# Editing a minibinder against 5-formyltetrahydrofolate cyclo-ligase

The target was 5-formyltetrahydrofolate cyclo-ligase from Candidatus Atribacteria bacterium 4572_76.

Target sequence: MNKEEIRRKILKKRLSLSSEDIRDKSRQVFLSLTKTIEYINSQNIMSYVATRSEVQTEELIKISIKMGKNIFVPIILPECHNLAPSKIFDFDNELEKGKKGILEPKREYYRLF

Starting binder: RPSFLLIVPVSDLGPESRTVDEAVSLFRERDGFDLPPELKRIAERASRSPLPRFFESPDDDMGLIVIRVR

Predicted structure:
């Protein structure tokens, strides 16, 4: 089976996943990642904030902050429309729903590195 | 010099899609974003790392890529 056939099969399966499936599968990815020496020893992490059926990253972000790691999420810089890392300290209080319902940092919490 | 782990979504991950360039291409293609210069610099530095690391769900239908940037 070539790459295109595999990709098409995976995409079809992904579109059929329930919210519970996404959450459970995301937790398994999270557990697998957080056991690695690369993650344990990292001090700085740039992570996306998940949407739709992506691997959910909320738990990863929250746990990483709790462990004292520096966590950055992407923002769009207003003047140049470039993506930049912004440091966050509190997932629940510093993020808000953007135009497409995707969580992004509130402007008052933009912290450029 | 700070080091980073860069985490990138790869929602249609196949076992052969494990390079920084492939992750960047998939991210750009899926989300419609062109990578900004600052994130491109981070990804380009990461491409000189020994190995990106893929983390996949059971049945390989969900995943993300972790890249170490020095």
């Amino acid at each position: 089976m070539n790459k295109e056939e595999i990709r098409r099969k995976i995409l079809k399966k992904r579109l059929s996943l329930s919210s519970e499936d996404i959450r459970d599968k995301s937790r398994q990815v999270f557990l697998s990642l957080t056991k690695t020496i690369e993650y344990i020893n990292s001090q700085n992490i740039m992570s996306y904030v998940a949407t739709r059926s992506e691997v959910q990253t909320e738990e990863l972000i929250k746990i990483s902050i709790k462990m004292g790691k520096n966590i950055f999420v992407p923002i769009i810089l207003p003047e140049c429309h470039n993506l930049a890392p912004s440091k966050i300290f509190d997932f629940d209080n510093e993020l808000e729903k953007g135009k497409k319902g995707i969580l992004e940092p509130k402007r008052e919490y933009y912290r450029l590195f | 010099r700070p080091s980073f782990l860069l985490i990138v979504p790869v929602s249609d991950l196949g076992p052969e899609s494990r390079t920084v360039d492939e992750a960047v291409s998939l991210f750009r293609e899926r989300d419609g974003f062109d990578l900004p210069p600052e994130l491109k610099r981070i990804a380009e530095r990461a491409s000189r790392s020994p190995l990106p690391r893929f983390f996949e769900s059971p049945d390989d239908d969900m995943g993300l890529i972790v890249i170490r940037v020095r």

Every structure and effect described here was predicted, and none rests on a binding measurement.

## The first strand and the loop around binder position 62

Trial 1 made E38V/D61E/M62P in the starting design, the initial reference. Binder E38 had no lasting contact, D61 formed a salt bridge with target K25, and M62 lay against target L17, I22, K25, E54 and V55. The combination was expected to hurt. No reliable bound arrangement emerged, perhaps because proline restricted the loop and could not reach as far as methionine.

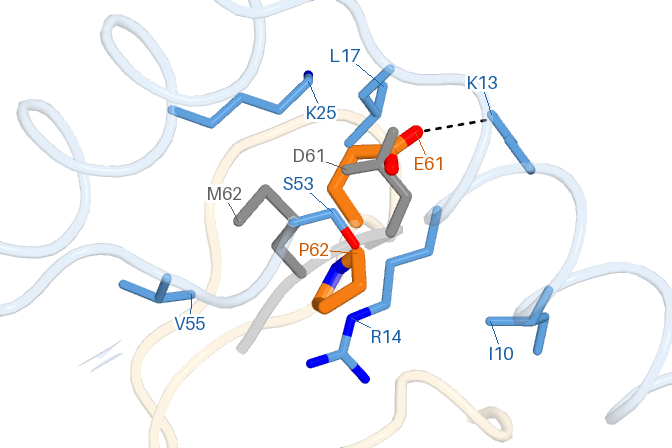
M62P and D61E, with old side chains in gray, new ones in orange, and target residues including L17, K25 and V55 in blue. These views use one predicted model apiece and draw its polar contacts as dashes; a bond that most other predictions lack is treated as absent in the text.

Trial 2 tried F4W/E22D/D61N. Binder F4 rested on target N44, F72 and F113, E22 grazed target K3, and D61 paired with target K25. Little change was expected, so the reference stayed. W4 added target M46, D22 had no steady partner, and neutral N61 lost the salt bridge. Gains, including binder F27 meeting target L83, may have offset that loss.

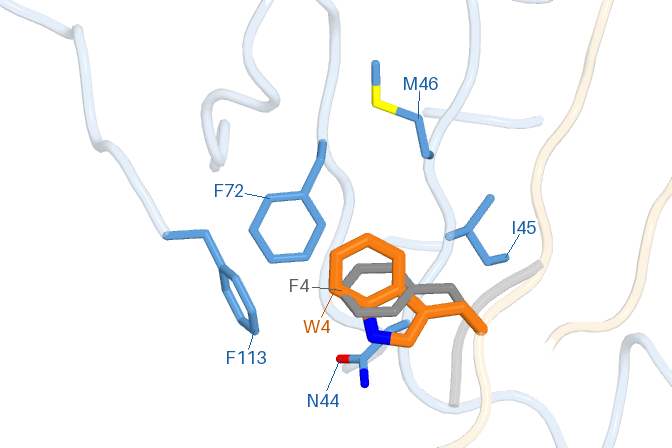
F4W beside target N44, M46, F72 and F113.

In trial 3 the edits were I7P/D59N. Binder I7 touched target I45, S47 and Y48 and shared backbone hydrogen bonding with target M46, while D59 only brushed target K13 and K25. This pair was expected to hurt badly. The binder could not be placed with confidence. Proline lacks an amide hydrogen and fits strands poorly, so it probably disrupted the pairing between the two chains.

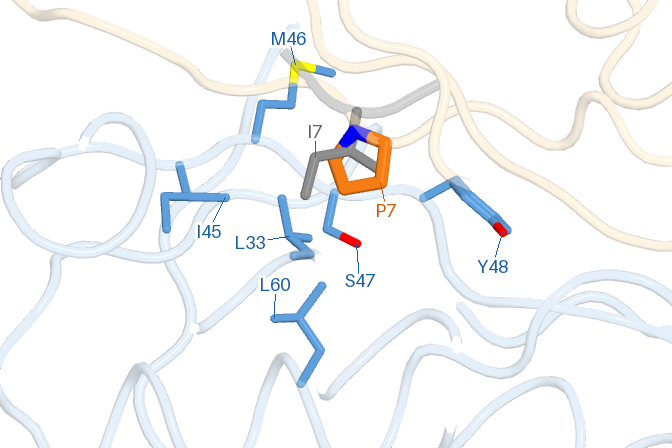
I7P next to target I45, M46, S47 and Y48.

Trial 4 introduced L5Y/R30L/R53N. Binder L5 sat against target Y39 and S42, its backbone paired with target N44 and M46. Binder R30 and R53 formed salt bridges with target E54 and E38, respectively. The edits were expected to hurt, and they left the binder's position uncertain. Either the removal of both charges or a bulky ring on the paired strand could have been responsible.

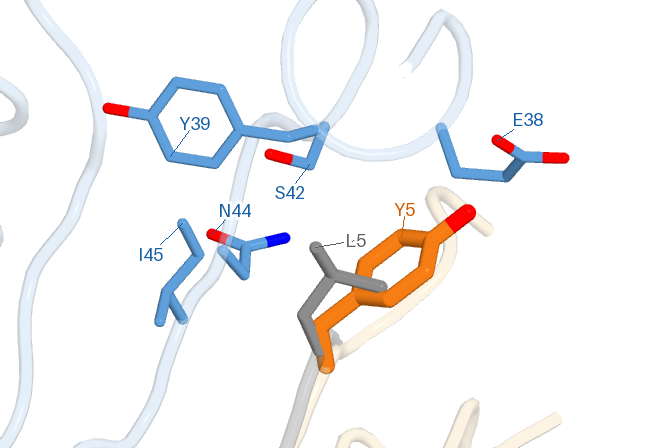
L5Y near target E38, Y39 and S42.

## The first strand and the loop that follows it

Trial 5 exchanged acidic loop residues with D12E/E16D. Binder D12 lightly touched target R7, I10 and R14, and E16 had no regular partner. The exchange was expected to make little difference and was not kept. E12 came near the like-charged target E54, while binder S11 gained a hydrogen bond to that same residue, so the effects may have cancelled.

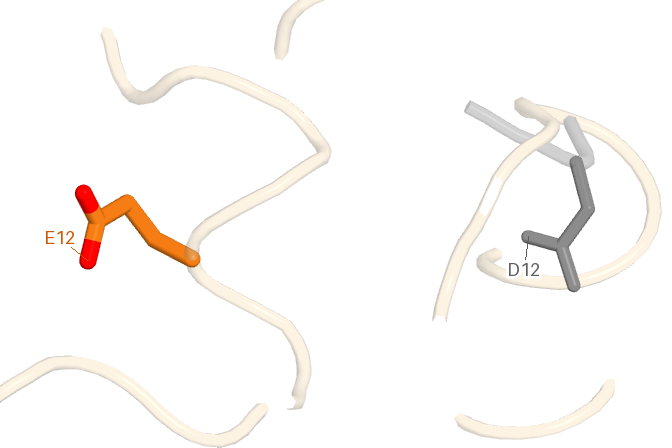
D12E, with the old binder laid onto the new pose and no target residue close enough to draw.

Trial 6 combined P2Y/I7Y/E16D. Binder P2 skimmed target N44 and F113, I7 lay among target I45, S47 and Y48, and E16 made no stable contact. The set was expected to hurt severely. No dependable complex was obtained. Unlike proline, tyrosine can keep a strand's hydrogen bonds, which suggested that side-chain shape also mattered at position 7, although P2Y could have contributed.

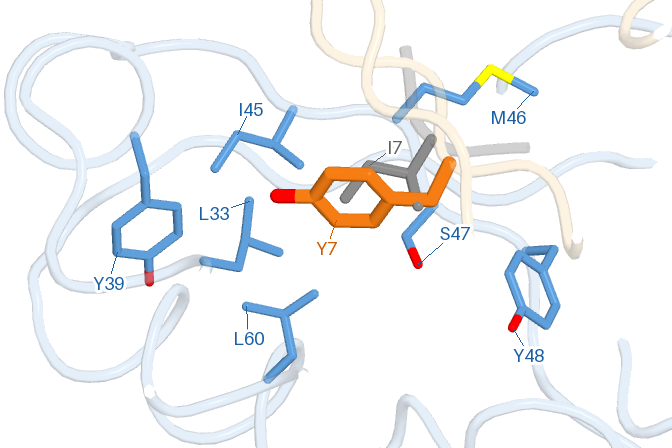
I7Y among target L33, I45, Y48 and L60.

D12Q/L13V/P37L made up trial 7. Binder D12 had faint contacts with target R7, I10 and R14, L13 grazed target I10, and P37 in the second helix had no steady contact. These edits were expected neither to help nor to hurt, and the reference stood. The binder shifted, with L37 meeting target K3, Q12 brushing target E54 and V13 unengaged. The original side chains had probably contributed little.

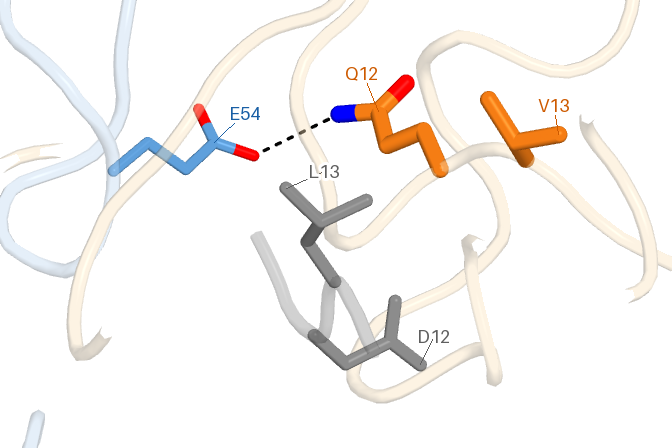
D12Q and L13V with target E54, the old binder superimposed on the new pose.

Trial 8 put tryptophans into two loops through L13W/S57W. Binder L13 just reached target I10, and S57 leaned on target K25. Together they were expected to hurt. With no trustworthy placement of the binder, contacts could not explain the result, though crowding by either large ring was plausible.

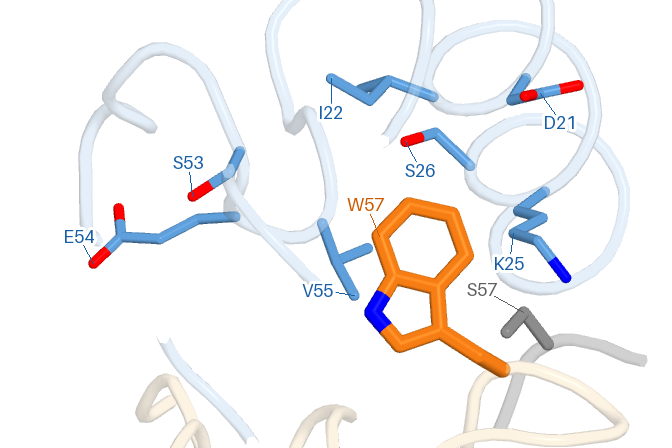
S57W near target I22, K25 and S26.

## The helices and the face of the sheet

Trial 9 tested E38W/R53H. Binder E38 had no persistent contact, whereas R53 on the second strand formed a salt bridge with the target's own E38. No real change was expected, and the edits were dropped. W38 settled on target A84 and P85, and H53 still touched target E38 without the salt bridge. New nonpolar contact may have compensated for the lost charge pair.

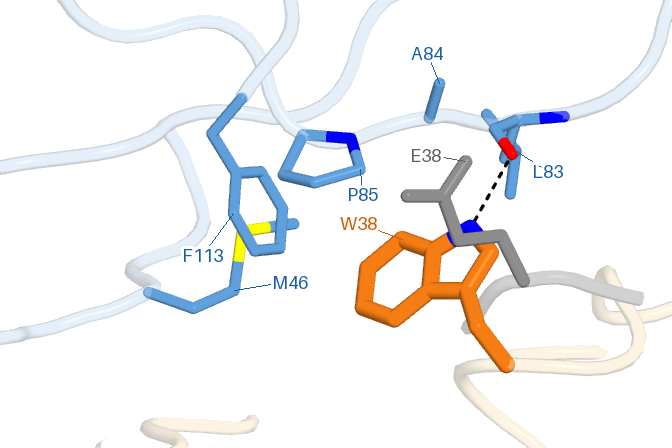
Binder E38W beside target L83, A84 and P85.

Trial 10 altered the sheet with L6V/I7W/L64E. Binder L6 touched target M46, I7 met target I45, S47 and Y48, and L64 on the third strand covered target V29 and V55. This trio was expected to hurt. No convincing bound model resulted. Burying a charge against valines would be costly, and tryptophan may have been too large for position 7, but the trial did not separate these causes.

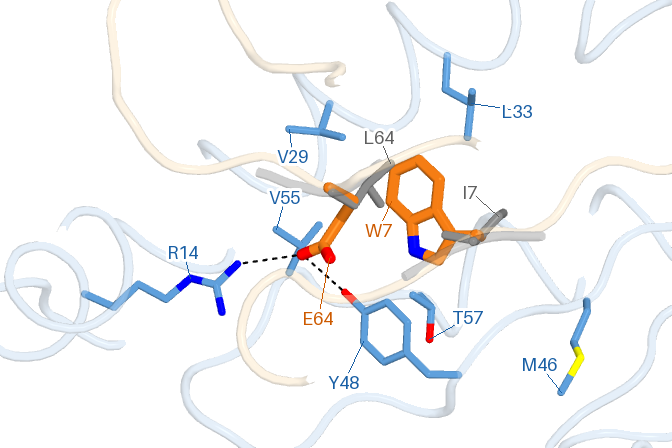
I7W and L64E with target V29, M46, Y48 and V55.

Trial 11 brought in D31I/L39M/F55L. Binder D31 in the first helix sat near the similarly negative target E54, L39 had no lasting contact, and F55 lay on target S32, L33 and T36. The edits were expected to help, and this design became the reference. I31 and M39 both reached target L83, the backbone of I31 hydrogen-bonded to target K100, and L55 kept target S32 and L33. Binder F27 also met target L83. Trading charge repulsion for a nonpolar cluster was a likely reason, although no edit was tested alone.

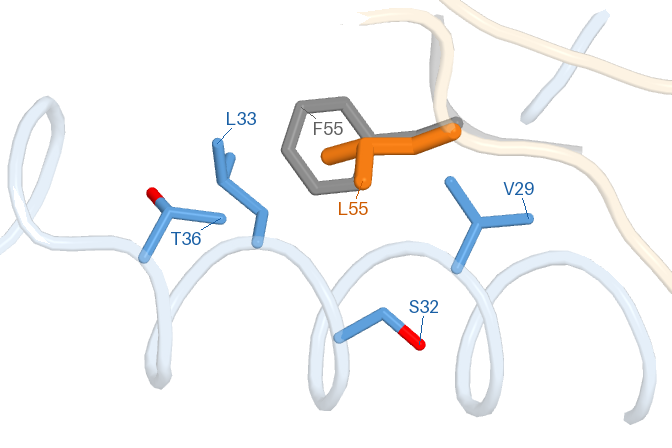
F55L facing target V29, S32, L33 and T36.

## The paired strand and the contacts around target R14

Trial 12 applied R30T/S57L/M62Q to the new reference. Binder R30 formed a salt bridge with target E54, hydrogen-bonded to the backbone of target V49 and touched target I102. S57 met target K25, and M62 spanned target R14, L17, I22, K25, E54 and V55. The changes were expected to hurt. Although L57 added target V29, T30 lost steady contact, Q62 kept only target R14, and binder F27 and M39 left target L83. Threonine was probably too short to replace arginine, and glutamine too polar to replace methionine.

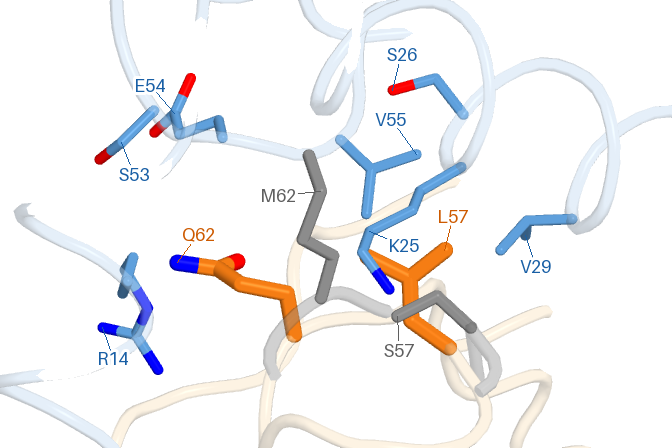
M62Q and S57L near target R14, K25, V29 and V55.

Trial 13 made F4R/L5S/D12E. Binder F4 covered target N44, M46 and F113, L5 contacted target E38, Y39, S42 and I45, and D12 now formed a salt bridge with target R14. The combination was expected to hurt greatly, and no reliable docked arrangement remained. Since D12E had been tolerated in trial 5, stripping nonpolar side chains from the paired strand seemed the likelier cause.

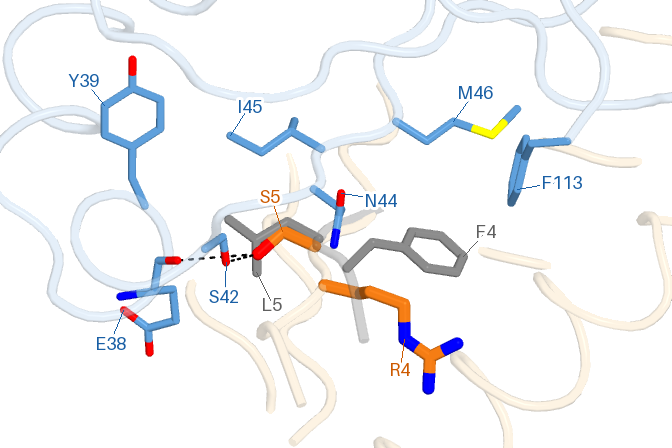
L5S and F4R alongside target Y39, S42, M46 and F113.

Trial 14 paired L5H/M62Y. Binder L5 lay against target E38, Y39, S42 and I45, and M62 occupied the patch including target L17, I22 and V55. The pair was expected to hurt. H5 preserved the backbone pairing but rested only on target S42. Y62 hydrogen-bonded to target S26 and the backbone of target S53, E54 and V55, while binder I7, L55 and D61 each lost some packing. The added hydrogen bonds apparently did not repay the poorer fit elsewhere.

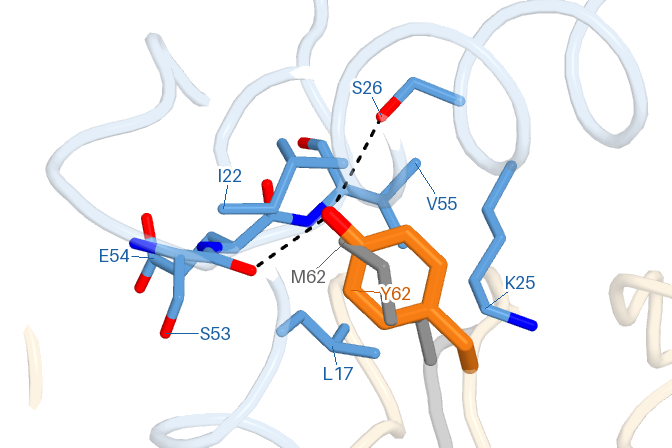
M62Y among target L17, S26, S53, E54 and V55.

S3M/F4P/P9H followed in trial 15. The backbone of binder S3 hydrogen-bonded to target N44, F4 touched target N44, M46 and F113, and P9 sat against target Y48 and E54. These edits were expected to hurt a great deal. The complex could not be modelled confidently. Proline at position 4 may have distorted the strand, and histidine may have crowded the site at position 9.

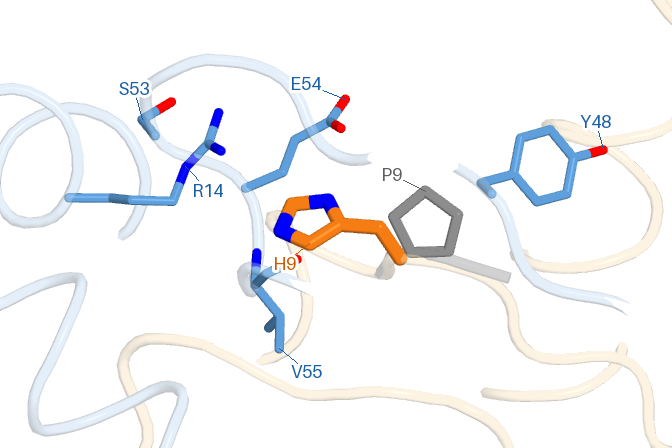
P9H beside target Y48, E54 and V55.

Trial 16 tried F4W/S11R/D12E. Binder F4 lay on target N44, M46 and F113, while target R14 was held by the backbone of S11 and the charge of D12. The net effect was expected to be negligible, leaving the reference in place. W4 added target I45 and F72, R11 kept the backbone bond, and E12 traded its salt bridge for a backbone hydrogen bond to target R7. Binder F27 and M39 lost target L83. As in trial 2, position 4 seemed to accept a larger aromatic ring without clear benefit.

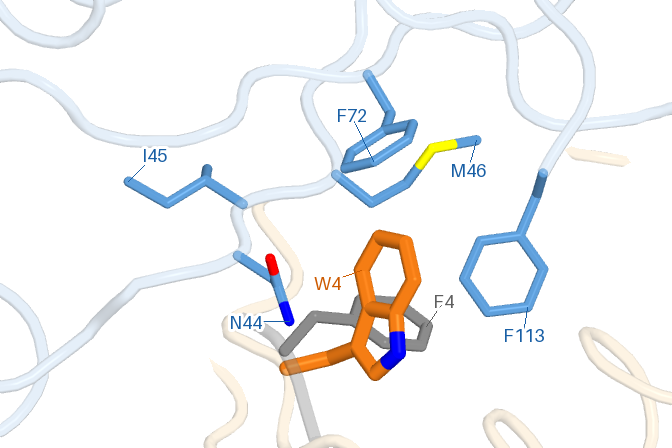
F4W with target I45, M46, F72 and F113.

## The surfaces near target K25, Y48 and L83

Trial 17 lengthened two side chains with V8L/D61E. Binder V8 grazed target Y48, and D61 touched target K13 and formed a salt bridge with target K25. The pair was expected to help, and both edits entered the reference. L8 still only brushed target Y48, whereas E61 kept the salt bridge and added target R14 and L17. Binder M62 gave up target L17 and E54. Glutamate's longer reach may have mattered, though V8L could have acted within the binder. D61E had also appeared in trial 1, so suspicion there shifted toward its companions.

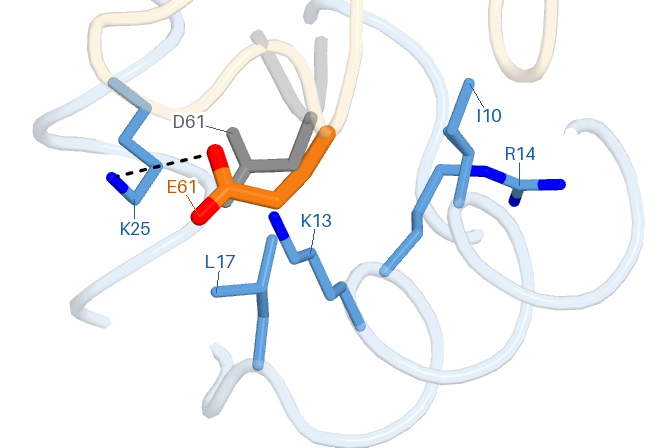
D61E near target K13, R14, L17 and K25.

In trial 18 the edits were P9L/L26E. Binder P9 rested against target Y48 and E54, and L26 in the first helix lightly touched target R7. They were expected to hurt substantially. L9 kept the same neighbours, and E26 formed a salt bridge with target R7, but binder E29 lost its own bridge to that arginine. Binder I7 left target Y48, while other contacts appeared. The contacts did not explain so large a setback; proline may have maintained a useful backbone shape.

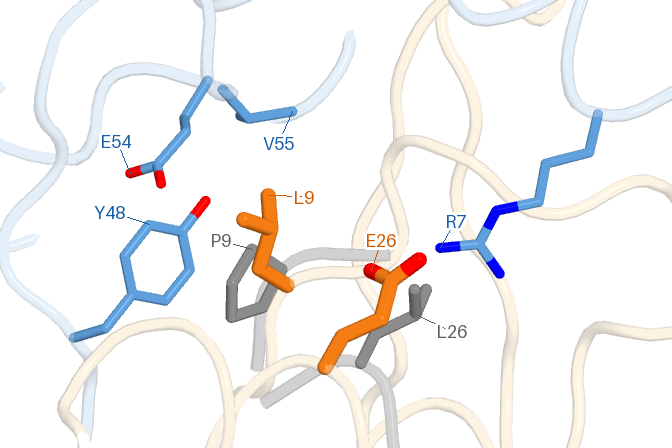
P9L and L26E with target R7, Y48 and E54.

Trial 19 introduced I31M/P36S/M62L. In the reference, the backbone of binder I31 hydrogen-bonded to target K100, P36 touched target H81, N82 and L83, and M62 met target I22 and V55. This set was expected to help greatly and became the reference. M31 lay on target L83, and S36 hydrogen-bonded to that residue's backbone through both its own backbone and its side chain. L62 contacted target R14, L17, I22, K25 and E54. Binder F27 gained target Y48 and P74, and F33 gained target L83, though binder L5, I7 and E61 each lost some packing. Serine offered an amide hydrogen and a hydroxyl that proline lacked, which plausibly secured the loop, but the nonpolar edits could have shared the credit.

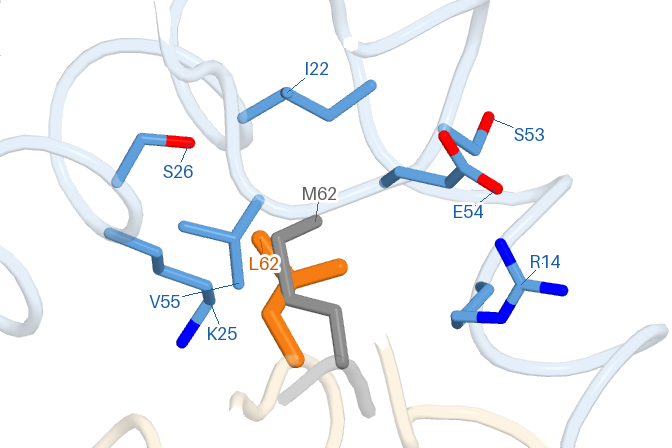
M62L among target R14, I22, K25 and E54.

## The whole interface

The best design came from trial 19 and carried V8L/D31M/P36S/L39M/F55L/D61E/M62L relative to the start. Together these edits were expected to help greatly, and the interface was predicted with confidence.

Final binder: RPSFLLILPVSDLGPESRTVDEAVSLFRERMGFDLSPEMKRIAERASRSPLPRFLESPDDELGLIVIRVR

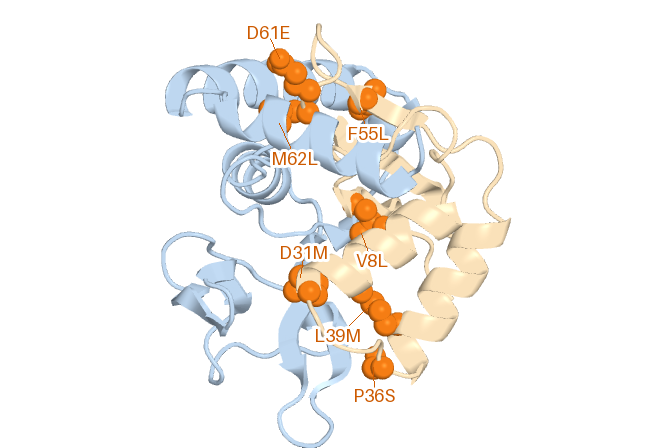
The whole final complex, with the target in pale blue, the binder in pale orange and side chains that differ from the start as orange spheres.

The predictions favored a first strand whose backbone paired with target N44 and M46 through binder positions 5 and 7. That strand did best with an aromatic residue at 4, leucine at 5, isoleucine at 7 and proline at 9. Every trial that replaced L5, I7 or P9 was expected to hurt, although each included other edits.

Nonpolar contacts supported this pairing in two regions. Binder M31, F33 and L35 gathered around target L83, with D34 and S36 pairing with its backbone, and M39 covered target M46 and P85. Binder L55, L64 and V66 lay along the target helix bearing V29 and L33, and L62 reached target L17 and I22. Position 62 appeared to suit an aliphatic side chain better than proline, glutamine or tyrosine.

Around these patches, the favored design matched charges. Acidic binder residues at 12, 22, 29 and 61 met target R14, K3, R7 and K25, respectively, and binder R30 and R53 met target E54 and E38. With the caution that edits always came in groups, the predictions favored avoiding proline at binder positions 4 and 7, polar side chains at 5, large rings at 5 and 7, and negative charge at 31 or 64.